Fitting an antibody to a PDZ domain

This site posed a mixed chemical problem: exposed backbone that could form hydrogen bonds, a helix with small nonpolar side chains, and charges of both signs close together. The target was a PDZ domain of human Multiple PDZ domain protein, and the binder was an antibody Fv. All structures and binding effects described here were predicted, and none was measured.

Target sequence: TIELQKKPGKGLGLSIVGKRNDTGVFVSDIVKGGIADADGRLMQGDQILMVNGEDVRNATQEAVAALLKCSLGTVTLEVGRIK

Starting antibody: VH: QVQLVQSGAEVKKPGASVKVSCKASGYIFTLHYLHWVRQAPGQGLEWMGRINGDDGDTKYAPRLQDRVTMTRDTSTSTVYMELSSLRSEDTAVYYCARLPYLGPGEAYWGQGTTVTVSS VL: DVVMTQSPLSLPVTLGQPASISCKSSQSLVLLDIFTLLNWFQQRPGQSPRRLIYEASNRDSGVPDRFSGSGSGTDFTLKISRVEAEDVGVYYCMQNLQEPYTFGQGTRLEIK

Folding the sequences together gives this model.
Amino acid sequence: TIELQKKPGKGLGLSIVGKRNDTGVFVSDIVKGGIADADGRLMQGDQILMVNGEDVRNATQEAVAALLKCSLGTVTLEVGRIK
Amino acid sequence: QVQLVQSGAEVKKPGASVKVSCKASGYIFTLHYLHWVRQAPGQGLEWMGRINGDDGDTKYAPRLQDRVTMTRDTSTSTVYMELSSLRSEDTAVYYCARLPYLGPGEAYWGQGTTVTVSS
Amino acid sequence: DVVMTQSPLSLPVTLGQPASISCKSSQSLVLLDIFTLLNWFQQRPGQSPRRLIYEASNRDSGVPDRFSGSGSGTDFTLKISRVEAEDVGVYYCMQNLQEPYTFGQGTRLEIK
């Protein structure tokens, strides 16, 4: 579980990707100098499982992006990492 | 630093095929889509399609769907675009590009590959 | 297909003066009432395109703040507050809401 503090007017500094015909949304890029980079716990390839308590294992990448963009203040992420 | 390095210029006759490569480096290839965009001399940009680096899933522009094939090789981090049944109007510079969908990702372009189709 | 229409197609500008380029889409570029999927690219002579603006108004890293994007729905504008010599080139809007992605015709910016 990772908590990130979003600044007003600023994103978390991460990009996501989803796959056609498969479930799962993954961290594809972490912007240097952004909030997620400064925190340091997220890695490219991490699967986003929960956003603020909402299960996104079966969500589209568009829905997850919207959820991350619209969240205010503290954003709590639960991620999965293989290995 | 992300780099997209494309294969060299090609001269082809009408009816032939061309296969252009794009070698990616500086990022995790399987976490991104690569796109192909072409530009005829003195003309604007035309999106040709894209391929998922992970599973090779493709989507092509309808105008080109019957003549274009995109493939990738994850072991070399390389994408290929093949255009068949070439015509003179296919003369263009062909670019590969990493184009983000949603969020703050960066866009990167290859240097372009000139394909000339002449009899 | 979403049709993107730019105006003007040719834009001569005096150094140091503002420039404004319009782009209209044949349908709304809004996704989920949150994202506006409109991009602006610059292509300097002899170079590959470079993205300046994503999601209508966000500048990419390294893009000077004299470039700004605005608009919503179907009407979009790229502004350059004070044109510099290095700004010469062709500017394209592009939508990435629907595949195939489509570009405007391009606006050639020249110093007069």

Residues are numbered sequentially along each chain. At the start, the third heavy-chain loop reached both the target strand at Ser15 and the helix at Glu62, while the light chain lay along that helix. Each round was compared with the current lead, the best design so far.

Round 1 combined heavy-chain P104F with light-chain I34L and F35W. The proline had touched target Gly13, Leu14 and Val31, and the other two the helix around Ala66. In a word, the predicted effect was neutral, and the starting design stayed. Heavy-chain Phe104 reached more of the target and both light-chain replacements kept their partners. Heavy-chain Gly105 lost its hydrogen bond to target Ser15, however, so gains and losses may have cancelled.

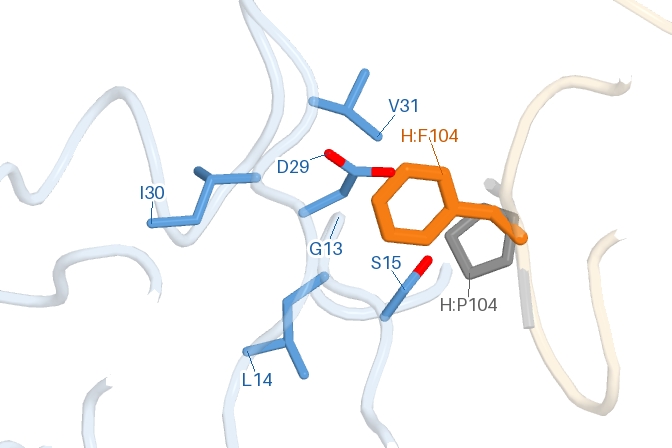
Heavy-chain P104F near target Gly13, Leu14 and Val31, with the old side chain gray, the new one orange and target residues blue. These views use one predicted model apiece and draw its polar contacts as dashes; some don't hold up in repeat predictions, and the text doesn't count them.

Round 2 tried light-chain N58D, at a second-loop position with no steady target contact. It appeared slightly beneficial to predicted binding and became the current lead. The aspartate made no lasting contact either, though longer-range attraction to target Lys69 may have helped.

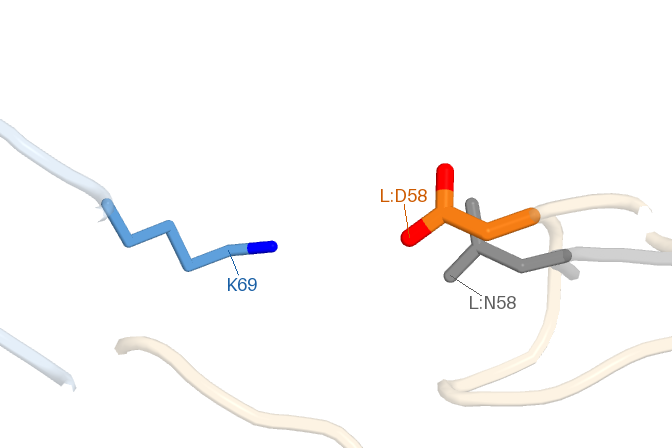
Light-chain N58D with target Lys69.

Round 3 made heavy-chain Y101H and P104E, with the light-chain reversion D58N. The tyrosine had packed against target Gln61 and hydrogen-bonded to Glu62. Per the model, the set probably impaired recognition. The glutamate bonded to target backbone from Gly11 to Leu14, but the histidine only grazed Glu62 and heavy-chain Gly105 lost its bond. The new bonds apparently could not cover the losses.

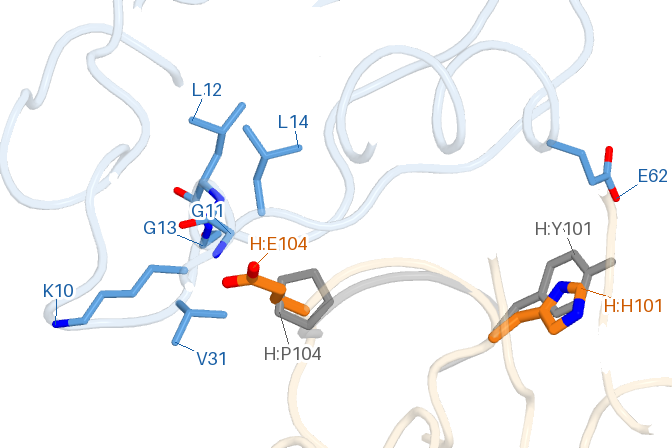
Heavy-chain P104E and Y101H with target Gly11 to Leu14 and Glu62.

Round 4 joined heavy-chain Y33D to light-chain I34V and L97F. In the current lead, only the isoleucine had steadily touched the target, at Ala66, Lys69 and Cys70. The variant showed a gain in computed affinity, and all three substitutions were carried forward. The valine kept those contacts, the other two made none, and light-chain Asp58 gained a salt bridge to target Lys69. Better charge matching was plausible, but no substitution was isolated.

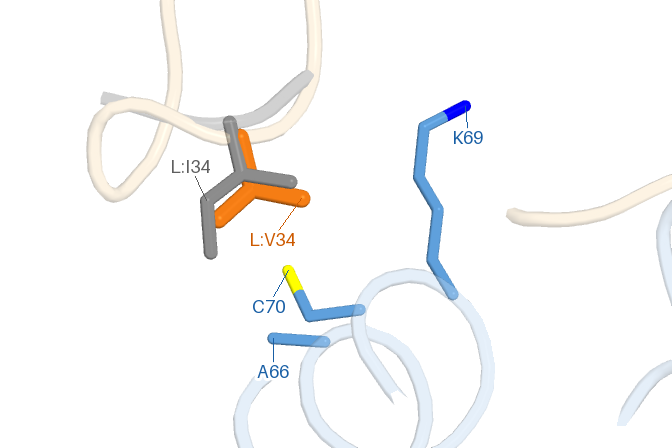
Light-chain I34V with target Ala66, Lys69 and Cys70.

Round 5 tested light-chain F97V, where the third-loop phenylalanine had no steady partner on the target. If it were made, the model suggested, binding would probably be untouched. Valine also made no contact, implying that the ring mattered little. The current lead stayed.

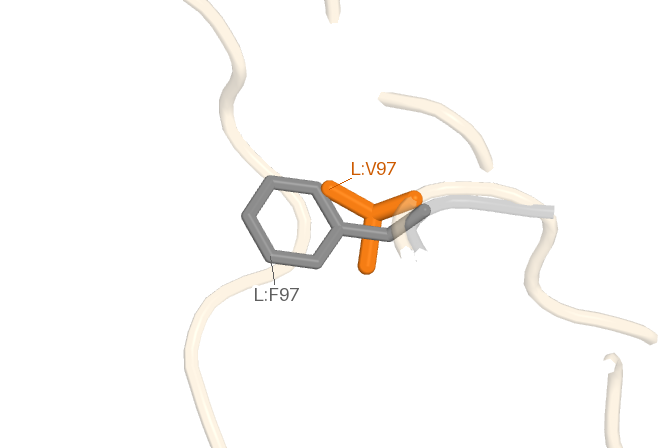
Light-chain F97V, with no target residue close enough to draw.

Round 6 made heavy-chain L31I and H32Y and light-chain E55Q. The first-loop leucine had touched target Ser28, Gln44 and Gly45, the histidine had bonded to the Ser28 backbone, and the glutamate had paired with Lys69. Put briefly, the prediction was far worse. The tyrosine added hydrogen bonds, but the isoleucine lost target Gly45 and the uncharged glutamate gave up the salt bridge, a likely cost.

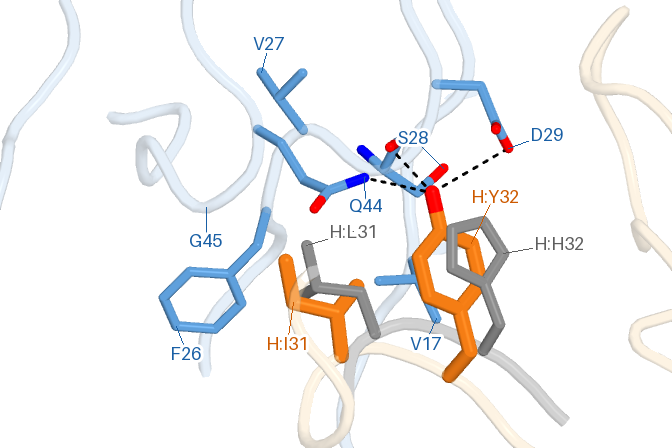
Heavy-chain L31I and H32Y with target Ser28, Asp29, Gln44 and Gly45.

Round 7 tried heavy-chain L31Y, H32K and P104Q, replacing residues that had met target Ser28 and Leu14. The set appeared highly detrimental to modelled binding. The antibody shifted, and the new lysine paired with target Asp29 while heavy-chain Arg98 lost its own bridge there. These side chains perhaps could not fit the original orientation.

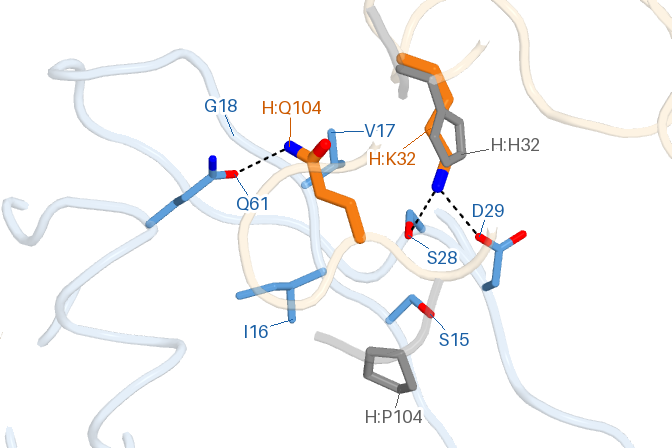
Heavy-chain P104Q and H32K near target Ser28, Asp29 and Gln61, with the old binder laid onto the new pose.

Round 8 combined heavy-chain D54W and E106N with light-chain F35Y. The old residues had, respectively, brushed target Lys19, made a backbone hydrogen bond to Asp29, and lain on the helix. According to the model, recognition was probably severely impaired. The tryptophan packed against target Lys19 and the tyrosine bonded to the Ala65 backbone, but the Asp29 bond and salt bridges to Arg20 and Lys69 disappeared. Removing two acids may have weakened attraction to these basic residues.

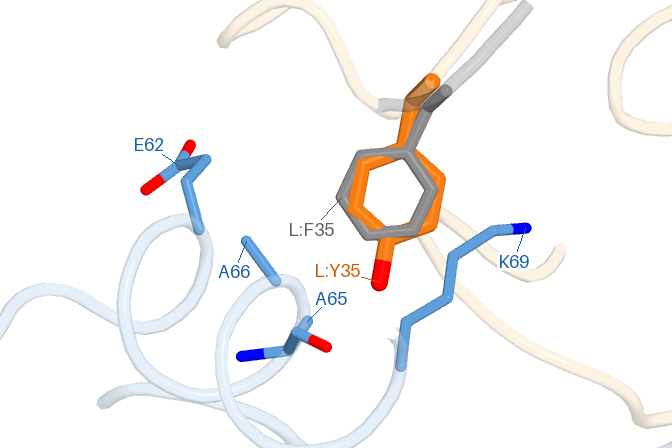
Light-chain F35Y with target Ala65, Ala66 and Lys69.

Round 9 paired heavy-chain G105A, where the backbone bonded to target Ser15, with light-chain V34I against the helix. Were both made, binding would be expected to stay about the same, and neither was kept. The alanine preserved that bond and the isoleucine the helix contacts, suggesting room for an extra methyl group at each.

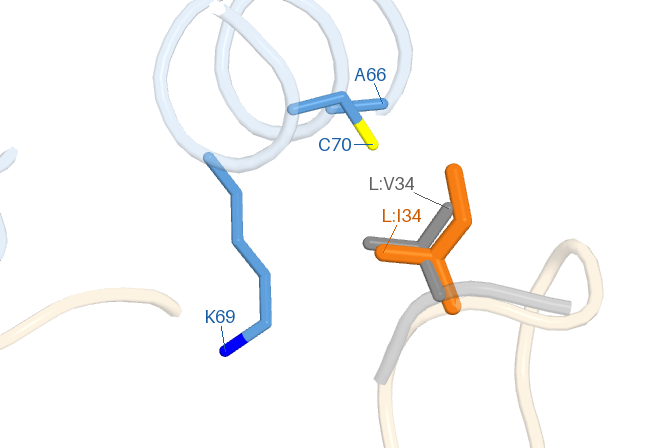
Light-chain V34I with target Ala66, Lys69 and Cys70.

Round 10 made heavy-chain E106G with light-chain L32K and V34I, at positions facing target Asp29, Glu62 and Ala66, respectively. The one-word prediction was neutral, leaving the current lead in place. All contacts persisted, including the glycine's backbone bond, which needed no side chain. The lysine formed no salt bridge with target Glu62 despite touching it.

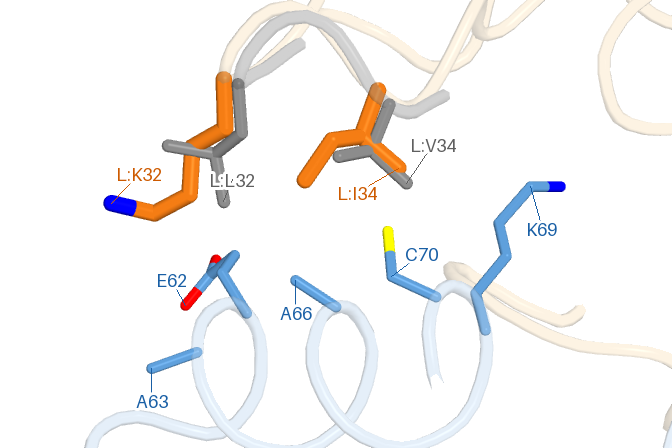
Light-chain V34I and L32K with target Glu62, Ala66 and Lys69.

Round 11 tried heavy-chain Y101L and L102I, where the old pair had covered target Gln61, Glu62 and Ala65. This appeared very harmful to predicted binding. The isoleucine kept its partners, but the new leucine made only glancing contact and light-chain Asp58 lost its salt bridge. The tyrosine's reach and hydroxyl group were probably missed.

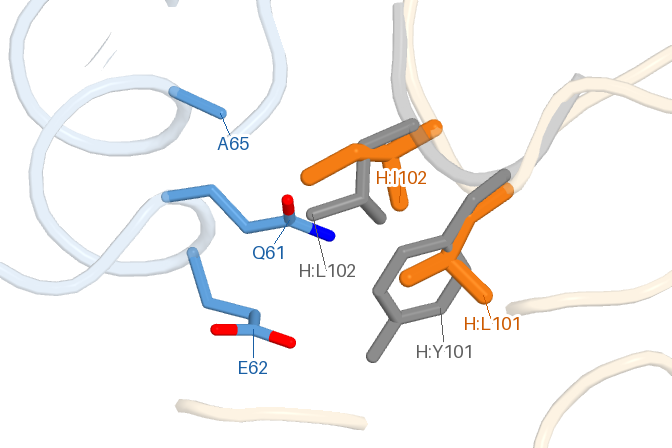
Heavy-chain L102I and Y101L with target Gln61, Glu62 and Ala65.

Round 12 made heavy-chain D54Q, R98N and Y101K. The aspartate had skimmed target Lys19, the arginine had paired with Asp29, and the tyrosine had bonded to Glu62. Per the model, recognition probably suffered greatly. No replacement held a firm contact, and heavy-chain Leu102 left target Ala65. The third loop had likely lost support on both strand and helix.

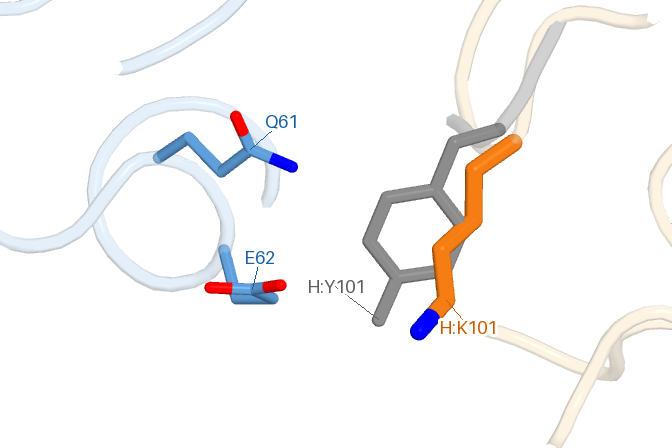
Heavy-chain Y101K with target Gln61 and Glu62.

Round 13 combined heavy-chain L102V and P104M, where leucine had touched target Glu62 and Ala65, and proline the patch around Leu14. The variant showed a large loss in computed affinity. The valine stayed on the helix, but the methionine moved to target Val17 and heavy-chain Leu31 and His32 lost interactions with target Ser28. The disturbance seemed to spread between loops.

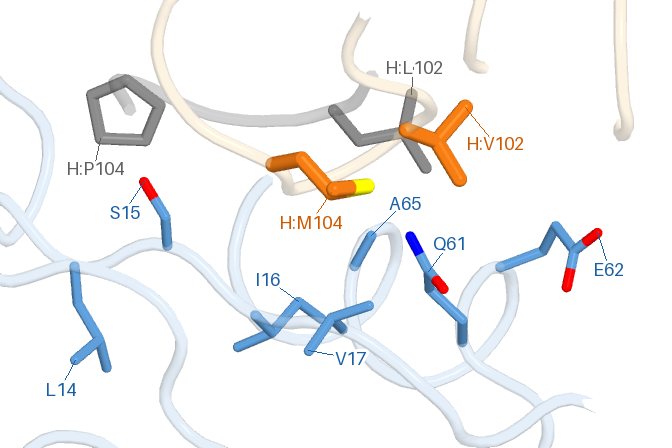
Heavy-chain L102V and P104M with target Leu14, Val17, Glu62 and Ala65.

Round 14 paired heavy-chain P104E, beside target Leu14, with light-chain V34G, where valine had rested on the helix. If these were made, the model indicated, binding would probably be compromised. The glutamate again bonded to target backbone as heavy-chain Gly105 lost its bond, and the new glycine lost the helix contacts. Both the missing packing and the cost of stripping water from a carboxylate could have contributed.

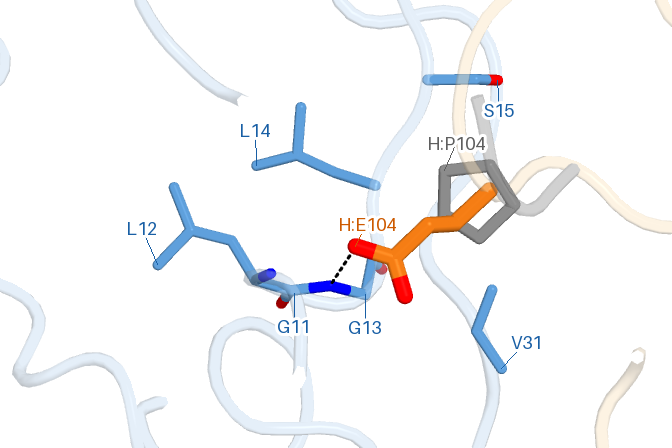
Heavy-chain P104E with target Gly11 to Ser15 and Val31.

Round 15 tested heavy-chain G103L alone, where glycine had just grazed target Ser15. Summed up in a word, the prediction was worse. The leucine reached target Ile16 and Ala65, but heavy-chain Pro104, despite new backbone bonding, lost its packing on target Gly13, Leu14 and Val31. Added bulk apparently reshaped the loop at the neighbor's expense.

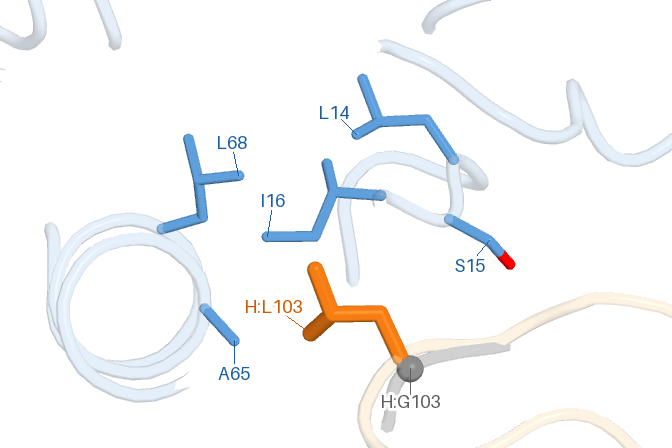
Heavy-chain G103L with target Ser15, Ile16 and Ala65.

Round 16 joined heavy-chain G103S, near target Ser15, to light-chain E55Y, where glutamate had paired with target Lys69. The pair appeared detrimental to modelled binding. The serine gained a hydrogen bond and the tyrosine lay against the lysine, which lost both its salt bridges. Packing was probably a poor replacement for charge pairing.

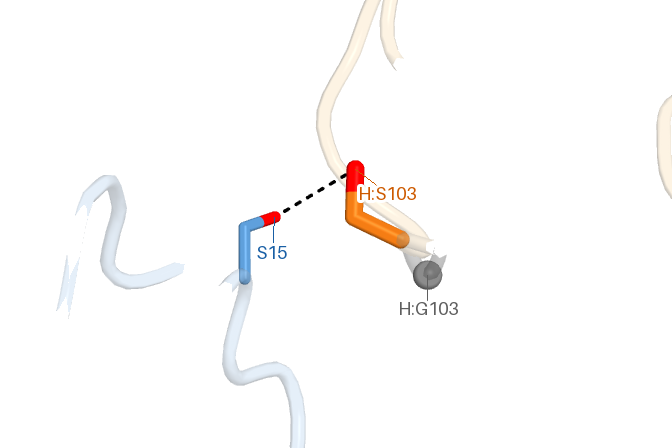
Heavy-chain G103S with target Ser15.

Round 17 made heavy-chain D55L, L102S and P104Q. The aspartate had paired with target Arg20, while the leucine and proline had packed by Ala65 and Leu14. By the model's account, recognition was probably much impaired. The new leucine touched target Asn21 and the glutamine bonded to backbone, but the serine scarcely reached the helix. Losing charge pairs and nonpolar contact together likely outweighed those additions.

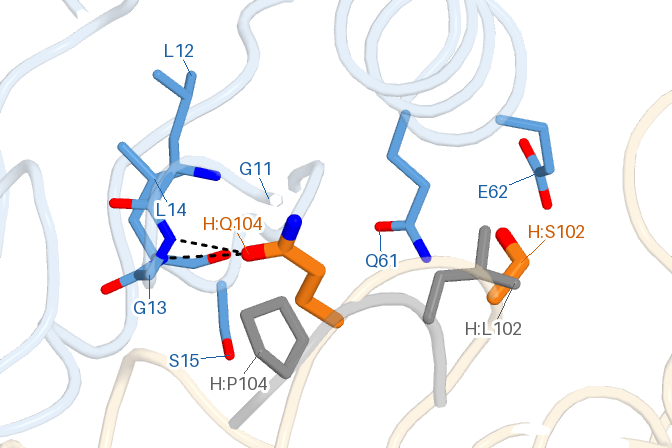
Heavy-chain P104Q and L102S with target Gly13, Leu14, Ser15 and Glu62.

Round 18 combined heavy-chain N52D and E106G. The second-loop asparagine had lacked a steady contact, and the glutamate had made a backbone bond to target Asp29. The variant showed a gain in predicted affinity and became the current lead. The aspartate formed a salt bridge with target Arg20, while the glycine kept the backbone bond. That bridge was the likelier cause, since E106G had been part of a neutral set in round 10, though neither substitution was tested alone.

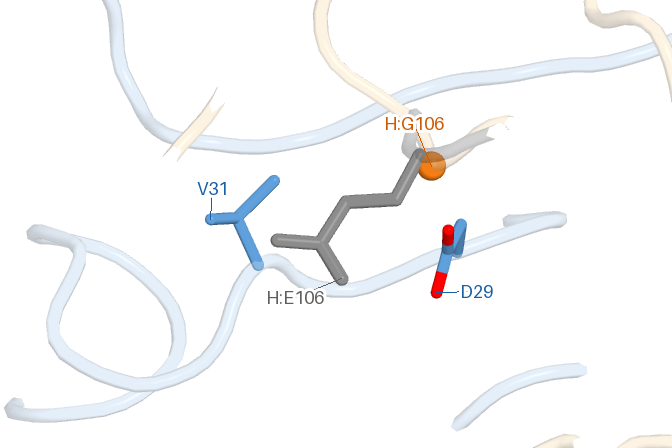
Heavy-chain E106G with target Asp29 and Val31.

That design was the best overall, with a confidently modelled interface and far better predicted binding than the start. It carried heavy-chain Y33D, N52D and E106G and light-chain I34V, N58D and L97F. In it, heavy-chain Asp33 also paired with target Arg20.

Final antibody: VH: QVQLVQSGAEVKKPGASVKVSCKASGYIFTLHDLHWVRQAPGQGLEWMGRIDGDDGDTKYAPRLQDRVTMTRDTSTSTVYMELSSLRSEDTAVYYCARLPYLGPGGAYWGQGTTVTVSS VL: DVVMTQSPLSLPVTLGQPASISCKSSQSLVLLDVFTLLNWFQQRPGQSPRRLIYEASDRDSGVPDRFSGSGSGTDFTLKISRVEAEDVGVYYCMQNFQEPYTFGQGTRLEIK

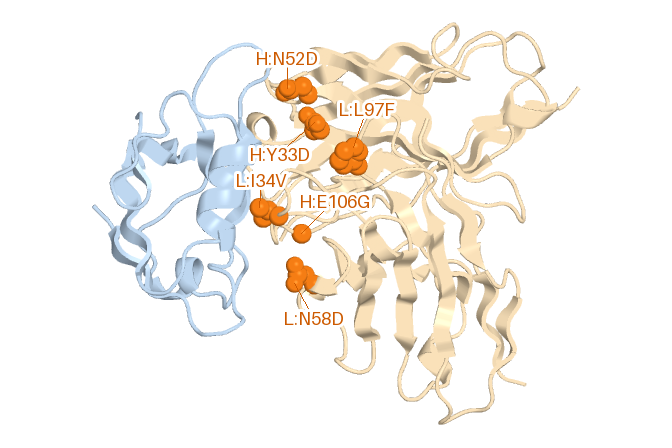
The final complex, with the target pale blue, the binder pale orange and side chains that differ from the start as orange spheres.

The predictions favored acidic side chains around the target's basic ones: heavy-chain Asp33, Asp52 and Asp57 at target Arg20, and light-chain Glu55 and Asp58 at target Lys69. Heavy-chain Arg98 supplied the opposite pairing at target Asp29. They also favored keeping the original packing, with heavy-chain Tyr101 and Leu102 and nonpolar light-chain residues 34 and 35 on the helix, heavy-chain Pro104 beside target Leu14, and heavy-chain Leu31 and His32 at target Ser28. Glycine suited heavy-chain position 103, and small residues sufficed at 105 and 106, where the backbone did the bonding.

The models disfavored designs that removed salt bridges, replaced heavy-chain Tyr101 or Leu102, or traded the proline's packing for polar contacts, although most of that evidence came from combined substitutions. Extra hydrogen bonds did not raise predicted affinity when established contacts were lost along the way.